# Designing a nanobody against an actinomycete thioesterase

This site on a thioesterase from Actinomycetes poses a problem of mixed chemistry. Small nonpolar side chains lie along its strands, among arginines, a lysine and a glutamate. A binder has to cover the greasy parts without burying charges that have no partner. All structures and binding effects here are predictions, and they may be mistaken.

The target sequence: MARHTYRCPLRWADMDAYGHVNNVAFLRYLEEARIDFMFRLAPGEGDASFKGGSVVARHEIDYRHQLKHRHSPVDIDLWVTKIRAASAVLAYEVKDDDLVYARASTVIVPFDFKANRPRRLTDEETAFLEKYREDEA

The starting nanobody: QVQLQESGGGLVQAGGSLRLSCKASGITSRIFEVTWYRQAPGKERELVALIMAGFPGITVDSVKGRFTISRDNVQNTVYLEMNNLKPEDTAVYYCNADLWISDRDYWGQGTQVTVSS

Computed backbone of the complex, before any changes:
Amino acid sequence: MARHTYRCPLRWADMDAYGHVNNVAFLRYLEEARIDFMFRLAPGEGDASFKGGSVVARHEIDYRHQLKHRHSPVDIDLWVTKIRAASAVLAYEVKDDDLVYARASTVIVPFDFKANRPRRLTDEETAFLEKYREDEA
Amino acid sequence: QVQLQESGGGLVQAGGSLRLSCKASGITSRIFEVTWYRQAPGKERELVALIMAGFPGITVDSVKGRFTISRDNVQNTVYLEMNNLKPEDTAVYYCNADLWISDRDYWGQGTQVTVSS
């Protein structure tokens, strides 16, 4: 099983007026998990890598249970569901051991900011993403 | 139900031009990714060009400067404009659509492009 788990701290300031993590804050939590995955774990350096930049083309998020502030982190599992020539889809679960707070997906597009257009994934990037792909059948 | 229909293939002399179309029907959203592939006899399918909603299209190096991919959001159609065609461009050309909101991608039936020398 090749899921990346990010332990995400909760911030008191993320609570809405009703005492729960604001829906927008969930996207910031997903971003922290995604950056850890793409910058710390993923291979490559410089402009021809994820560190050179990417853009988010689409998010989907289902809010399944309300998350209240606490001092212990929440777990974010992250894996890959699609790999295409110039895009990939990351999937997430924001969870505790026995409760899923949100499920989400993100379409990422490696991007060449100098040319102002998408770039293709490298073979090394593709191989990295394949390690976290859930298509075991 | 999403369906893709390619058109615009045919026989052309080297140096000529063709415009392929990939028309999608049954789409309830304008956000999607369209990719053109080609497959010559006895060869593996290869990427030619792609375009994603909200981004400029890209082409592979072997056709850079000769092919242009574009989309018409009103007609819900993606075009592959092919200029200065060479015999090595001879292949069946396929479009593929991925809507990002579905687990599926969708393929057209293909259109034959034949470039005579």
């Amino acid at each position: 099983m090749a899921r990346h788990t990010y332990r995400c701290p909760l911030r008191w300031a993320d609570m809405d007026a009703y005492g729960h993590v604001n829906n927008v804050a969930f996207l910031r939590y997903l971003e922290e998990a995604r950056i850890d995955f793409m910058f710390r774990l993923a291979p490559g350096e410089g402009d021809a890598s994820f560190k050179g930049g990417s853009v988010v083309a689409r998010h989907e998020i289902d809010y399944r249970h309300q998350l209240k502030h606490r001092h212990s982190p929440v777990d974010i599992d992250l894996w890959v569901t699609k790999i295409r020539a110039a895009s990939a889809v990351l999937a997430y679960e924001v969870k505790d051991d026995d409760l899923v707070y949100a499920r989400a997906s993100t379409v990422i597009v490696p991007f060449d900011f100098k040319a102002n257009r998408p770039r293709r994934l490298t073979d090394e990037e593709t191989a990295f993403l394949e390690k976290y792909r859930e298509d075991e059948a | 139900q999403v369906q893709l229909q390619e058109s615009g293939g045919g026989l052309v002399q080297a140096g000529g031009s063709l415009r392929l179309s990939c028309k999608a029907s049954g789409i309830t959203s304008r956000i999607f990714e369209v990719t053109w592939y080609r497959q010559a006899p006895g060869k593996e399918r290869e990427l030619v060009a792609l375009i994603m909603a909200g981004f400029p299209g890209i082409t592979v190096d072997s056709v850079k400067g000769r092919f242009t991919i574009s989309r018409d959001n009103v007609q819900n159609t993606v075009y592959l404009e092919m200029n200065n065609l060479k015999p090595e461009d001879t292949a069946v050309y396929y479009c593929n659509a991925d809507l990002w909101i579905s687990d599926r991608d969708y393929w057209g039936q293909g259109t034959q492009v034949t470039v005579s020398s």

Residues are numbered sequentially along each chain, not by an antibody scheme. Every edit is to the binder, and each mutant is built on and compared with the reference, the best design so far. The first reference is the starting nanobody, which meets the target mainly through its CDR loops.

1. If we swap in p.Pro56Trp + p.Asp98Gln + p.Ile101Lys + p.Arg104Tyr, does the binder hold the target any differently? Prediction: yes, it loses hold badly. No reliable complex emerges. In the reference, CDR3's Asp98 forms salt bridges with target Lys82 and Arg84, while Ile101 rests against target Arg58. Removing an acid and adding a base plausibly suits this positive surface poorly, though the other edits may contribute.

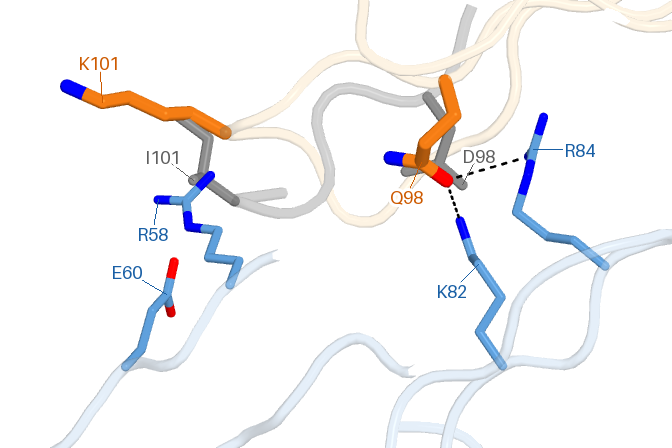
Edits p.Asp98Gln + p.Ile101Lys near target Arg58, Lys82 and Arg84, with old side chains gray, new ones orange and target residues blue. Each close-up shows one of several predicted models, with close polar atoms joined by dashes; a bond that most other predictions lack is treated as absent in the text.

2. Tighter, looser or the same with p.Glu33Ser + p.Phe55Lys + p.Ile58Ala + p.Ile101Asn? Prediction: far looser. The binder finds no convincing placement. In CDR2, the reference's Phe55 covers target Val55, Ala57, Val109, Phe111 and Pro118, a nonpolar patch that would probably resist lysine. The mutant also trims Ile58, which lies against target Arg117 and Pro118, and removes the acid pairing with target Arg84.

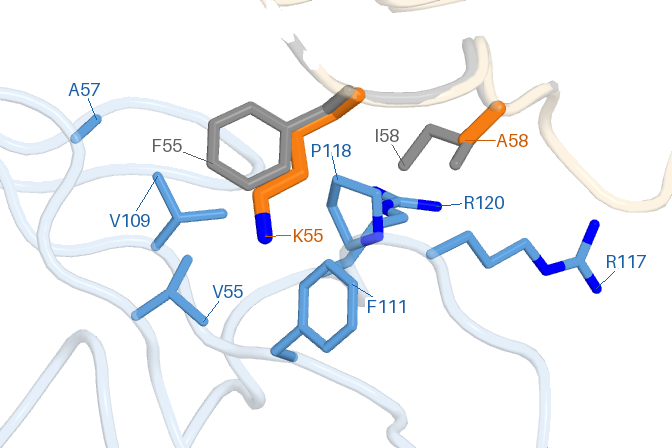
Edits p.Phe55Lys + p.Ile58Ala, laid onto the reference pose, near target Val55, Val109, Phe111 and Pro118.

3. Is binding lower or higher after p.Leu50Tyr + p.Asp103Asn? Prediction: much lower. Where this mutant would sit is uncertain. In the reference, CDR2's Leu50 meets Ala86 in a target loop, whereas Asp103 only grazes target Lys82. Tyrosine may be too bulky there, but the lost negative charge could also matter.

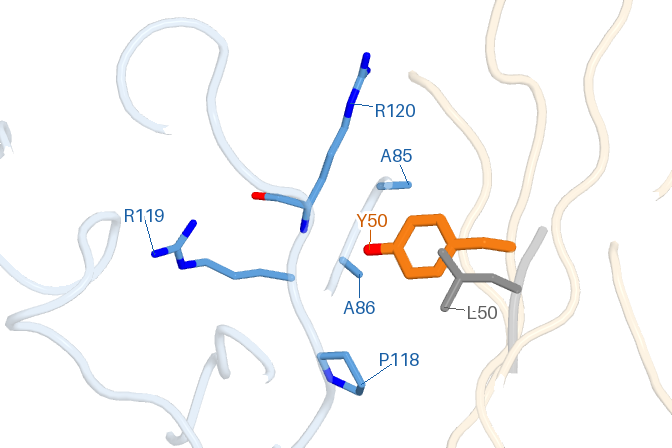
Edit p.Leu50Tyr near target Ala85, Ala86 and Pro118.

4. Good or bad for binding: p.Asn96Gln + p.Ile101Asn? Prediction: good. Binder residue 101 trades nonpolar contact with target Arg58 for hydrogen bonds to target Glu60 and Ser105. Gln96 drops the hydrogen bond that Asn96 made to target Arg84, and CDR1 rearranges: Glu33 and Thr35 lose contacts, while Phe32 settles against target Arg84, Ser87 and Val107. The new contacts seem to outweigh the losses. This becomes the reference.

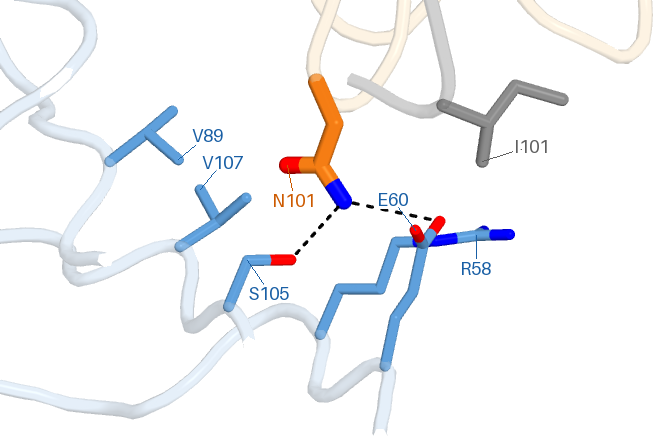
Edit p.Ile101Asn near target Arg58, Glu60 and Ser105.

5. Is p.Phe32His + p.Glu33Asn likely to hurt the interaction? Prediction: yes, severely. No dependable pose remains. Histidine is more polar than the phenylalanine lying against target Val107, and asparagine cannot keep Glu33's salt bridge to target Arg84. Either CDR1 change could be responsible.

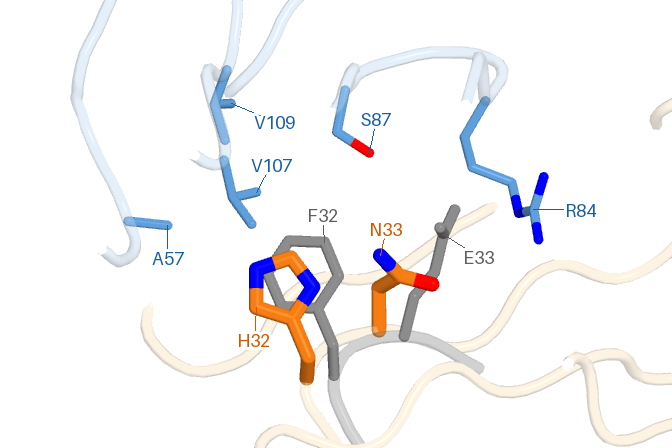
Edits p.Phe32His + p.Glu33Asn near target Arg84, Ser87 and Val107.

6. Does the binder's hold change with p.Gly57Pro + p.Asn101Phe + p.Asp103Pro + p.Arg104Ala? Prediction: yes, it holds on better. In place of asparagine's hydrogen bonds, Phe101 spreads across target Arg58, His59, Glu60, Ser105, Thr106 and Val107. Binder positions 57 and 103, previously marginal, gain backbone hydrogen bonds to target Arg117 and Lys82 respectively. Ala104 stays peripheral, and Glu33's salt bridge lapses. Broad ring contact and proline-stiffened loops may both help. All four edits enter the reference.

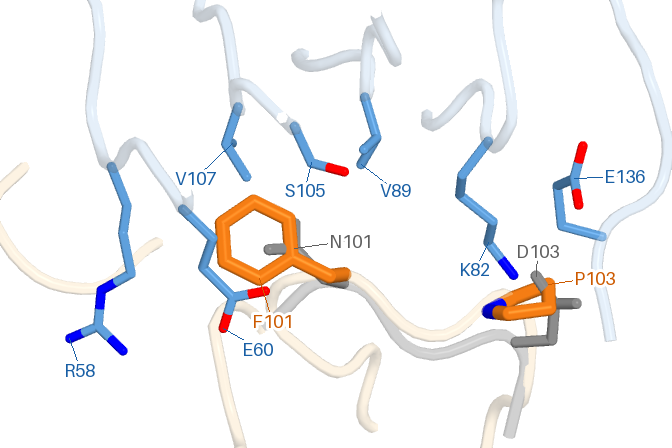
Edits p.Asn101Phe + p.Asp103Pro near target Arg58, Glu60, Lys82 and Val107.

7. What is the verdict on p.Thr28Val + p.Arg30Ser + p.Gln96Asn: tighter, looser or the same? Prediction: tighter. The restored Asn96 hydrogen-bonds to target Arg84 again, Glu33 regains its salt bridge there, and Phe101 reaches target Val89. CDR3's backbone bonds shift, with Leu99 switching from target Arg84 to Lys82 and Trp100 and Pro103 losing theirs. Binder positions 28 and 30 make no lasting contact before or after, so any effect of theirs is presumably indirect. This is the new reference.

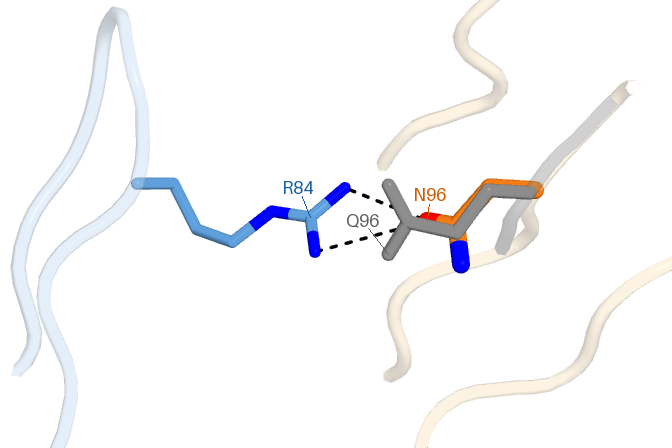
Edit p.Gln96Asn beside target Arg84.

8. Does binding fall or rise after p.Phe101Tyr + p.Pro103Leu? Prediction: it falls. Tyr101 adds a hydrogen bond to the backbone of target Arg58 but loses phenylalanine's contact with target His59 and Thr106. Leu103 engages target Glu136, which proline only brushed. The additions apparently do not repay an altered ring fit or a more flexible loop.

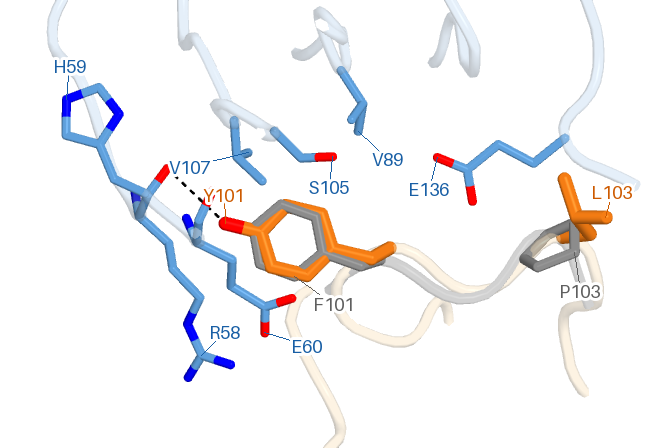
Edits p.Phe101Tyr + p.Pro103Leu near target Arg58, His59 and Glu136.

9. Is p.Phe32Ser + p.Pro56Asp + p.Pro57Arg + p.Ser102Lys good or bad for binding? Prediction: very bad. Ser32 gives up the ring's contact with target Ala57 and Val107. Asp56 only skims target Arg117 and Pro118, where proline sat snugly, and Arg57 loses the backbone bond to that arginine. Lys102 keeps its backbone bond to target Lys82, so the damage more likely lies in CDR1 and CDR2.

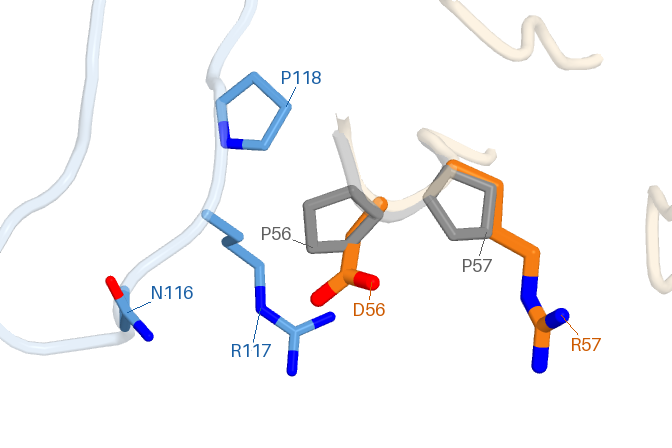
Edits p.Pro56Asp + p.Pro57Arg near target Asn116, Arg117 and Pro118.

10. Would p.Asp98Glu + p.Phe101Leu harm the interaction? Prediction: yes, it likely would. The longer Glu98 keeps the salt bridge to target Arg84 but misses target Lys82, and binder Glu33 and Asn96 lose their bonds to that arginine. Leu101 reaches only target Arg58, Glu60 and Val107. Both edits are chemically conservative, which suggests that shape matters as well as charge and greasiness.

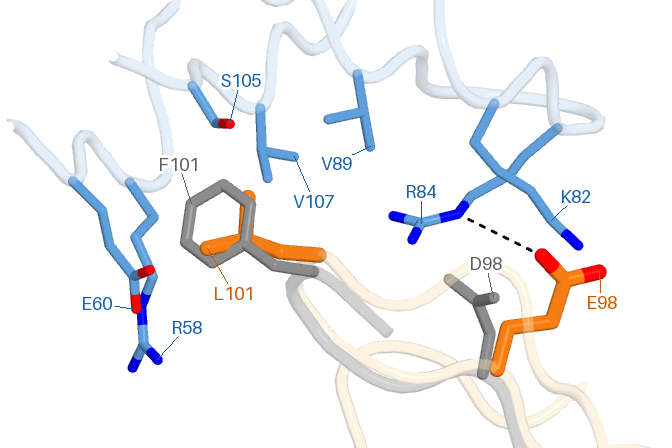
Edits p.Asp98Glu + p.Phe101Leu near target Arg58, Lys82, Arg84 and Val107.

11. With p.Leu50Pro + p.Pro57Glu + p.Asn96Gly + p.Ser102Asp swapped in, is the hold any different? Prediction: yes, it weakens. Glu57 adds a salt bridge to target Arg117, and Pro50 touches target Ala85 as well as Ala86. However, target Arg84 loses its bonds to binder positions 33, 96 and 105, and target Lys82 loses those to the backbone at 99 and 102. The new ion pair seems poor compensation for that network.

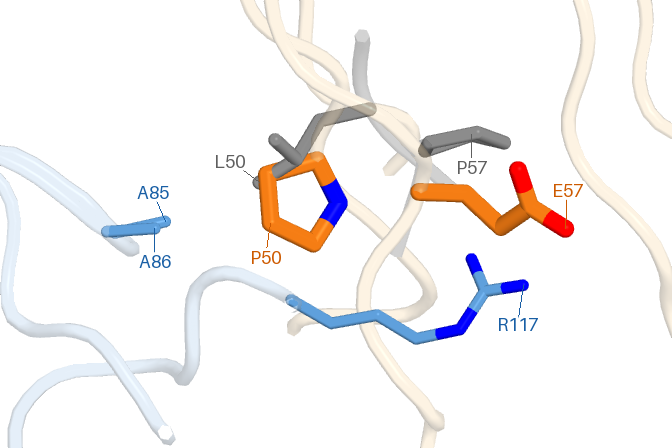
Edits p.Leu50Pro + p.Pro57Glu near target Ala85, Ala86 and Arg117.

12. Tighter, looser or unchanged with p.Leu50Ile + p.Phe101Tyr? Prediction: much looser. Ile50, branched nearer its backbone, keeps only faint contact with target Ala86. Tyr101 hydrogen-bonds to the backbone of target Arg58 and Glu60, but again leaves His59 and Thr106. With some contacts gained elsewhere, these changes do not readily explain so large a drop.

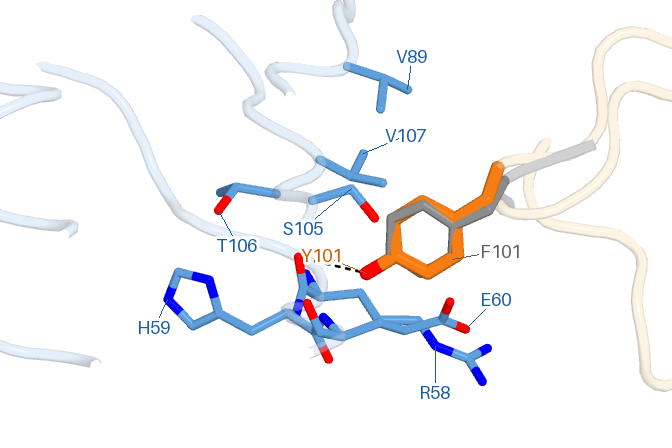
Edit p.Phe101Tyr near target Arg58, His59, Glu60 and Thr106.

13. Is binding lower or higher with p.Leu50Ile + p.Pro56Thr + p.Asp98Glu + p.Leu99Tyr? Prediction: lower. Glu98 bridges both target Lys82 and Arg84 this time, so glutamate can reach them. But Tyr99 loses the backbone bond to that lysine, Ile50 eases away from target Ala86, and Thr56 from target Arg117 and Pro118. Several modest losses may be adding up.

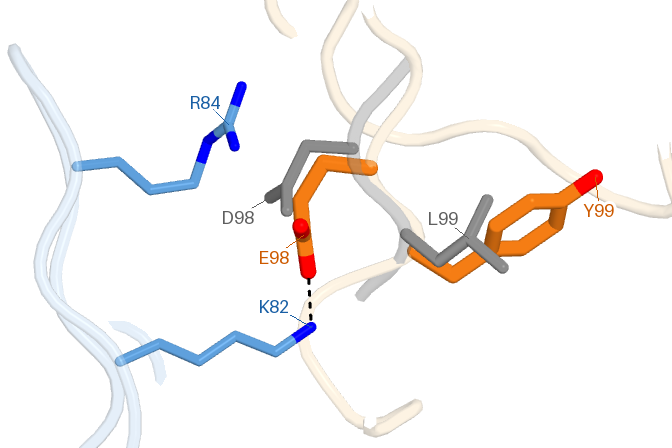
Edits p.Asp98Glu + p.Leu99Tyr near target Lys82 and Arg84.

14. Good or bad for the interaction: p.Glu33Val + p.Pro56Gly + p.Leu99Lys + p.Pro103Thr? Prediction: neither, with binding about the same. Target Arg84 loses its bonds to binder positions 33, 96 and 105, and Gly56 makes little contact. Yet Lys99 preserves the backbone bond to target Lys82, while Thr103 leans on that lysine and bonds through its backbone to target Arg84. These may offset the losses. The reference stays as it is.

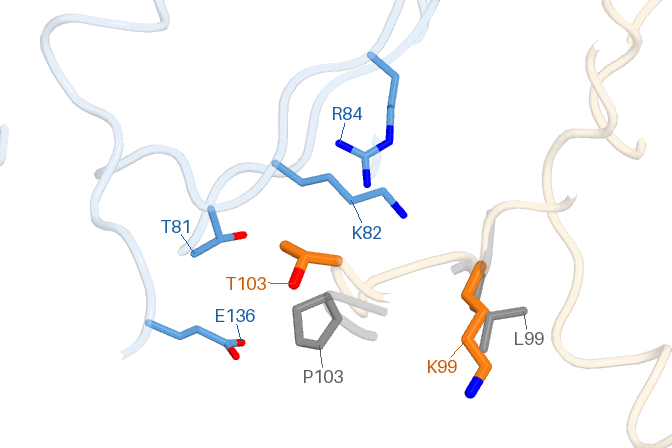
Edits p.Leu99Lys + p.Pro103Thr near target Lys82 and Arg84.

15. Should we expect p.Asp98Phe + p.Phe101Leu to hurt binding? Prediction: yes, it probably does. Phe98 lies against target Lys82, Arg84 and Val89 but cannot form salt bridges. Leu101 only brushes target Arg58 and Glu60, and the backbone bonds from binder positions 57, 99 and 102 disappear. A ring at 98 seems no substitute for an acid there and a ring at 101.

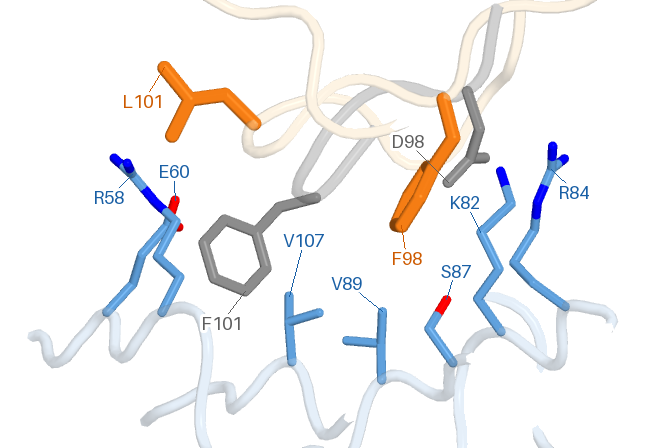
Edits p.Asp98Phe + p.Phe101Leu near target Arg58, Glu60, Lys82 and Arg84.

16. Does swapping in p.Pro56Leu + p.Pro57Ile + p.Asp98Arg + p.Leu99Ile alter the hold? Prediction: yes, it weakens drastically. No trustworthy complex forms. Arg98 would put positive charge where aspartate paired with target Lys82 and Arg84, making repulsion a likely cause. CDR2 also loses both prolines that met target Arg117.

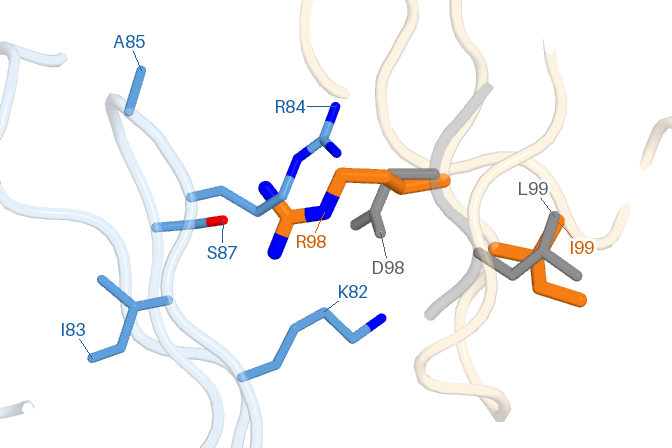
Edits p.Asp98Arg + p.Leu99Ile, laid onto the reference pose, near target Lys82 and Arg84.

17. And the verdict on p.Phe55Met + p.Ile58Glu: tighter, looser or the same? Prediction: far looser. Of the nonpolar target patch that Phe55 covered, Met55 retains only Pro118. Glu58 gains a salt bridge to target Arg120 but surrenders isoleucine's fit along target Pro118, Arg119 and Arg120. An exposed ion pair probably cannot replace so much buried surface.

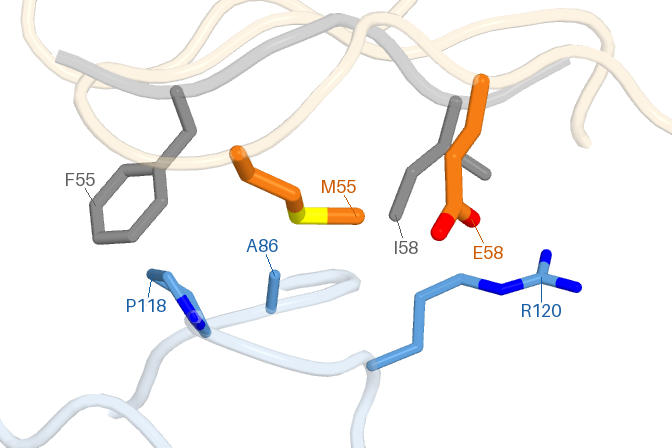
Edits p.Phe55Met + p.Ile58Glu, with the old binder laid onto the new pose, near target Ala86, Pro118 and Arg120.

The best design overall is mutant 7, which is predicted to bind far better than the starting nanobody and has a confidently modelled interface. It carries p.Thr28Val + p.Arg30Ser + p.Gly57Pro + p.Ile101Phe + p.Asp103Pro + p.Arg104Ala.

Its sequence: QVQLQESGGGLVQAGGSLRLSCKASGIVSSIFEVTWYRQAPGKERELVALIMAGFPPITVDSVKGRFTISRDNVQNTVYLEMNNLKPEDTAVYYCNADLWFSPADYWGQGTQVTVSS

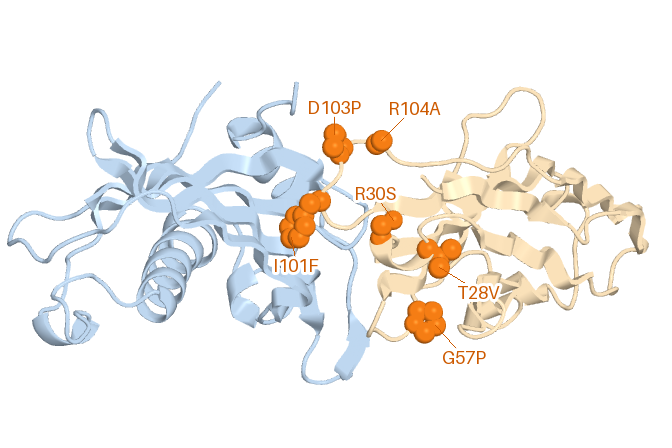
The final complex, with the target pale blue, the binder pale orange and side chains that differ from the start as orange spheres.

What does this target want? Every mutant combines edits, so single-position preferences remain inferences. The predictions favor phenylalanine at binder position 55, over the patch around target Val109, Phe111 and Pro118, and at 101, across the strands bearing target Arg58 and Val107. Nonpolar Phe32, Leu50, Met52, Ile58 and Trp100 fill out the interface, with Pro56 and Pro57 beside target Arg117.

They also favor an acid at binder position 98, preferably aspartate, facing target Lys82 and Arg84, with the CDR3 backbone close enough to hydrogen-bond there. Binder Glu33, Asn96 and Asp105 support this pairing, though their bonds appear replaceable. The predictions argue against removing or reversing the charge at 98, replacing the rings at 32 and 55, putting tyrosine or leucine in place of Phe101, and trading a close nonpolar fit for an extra salt bridge.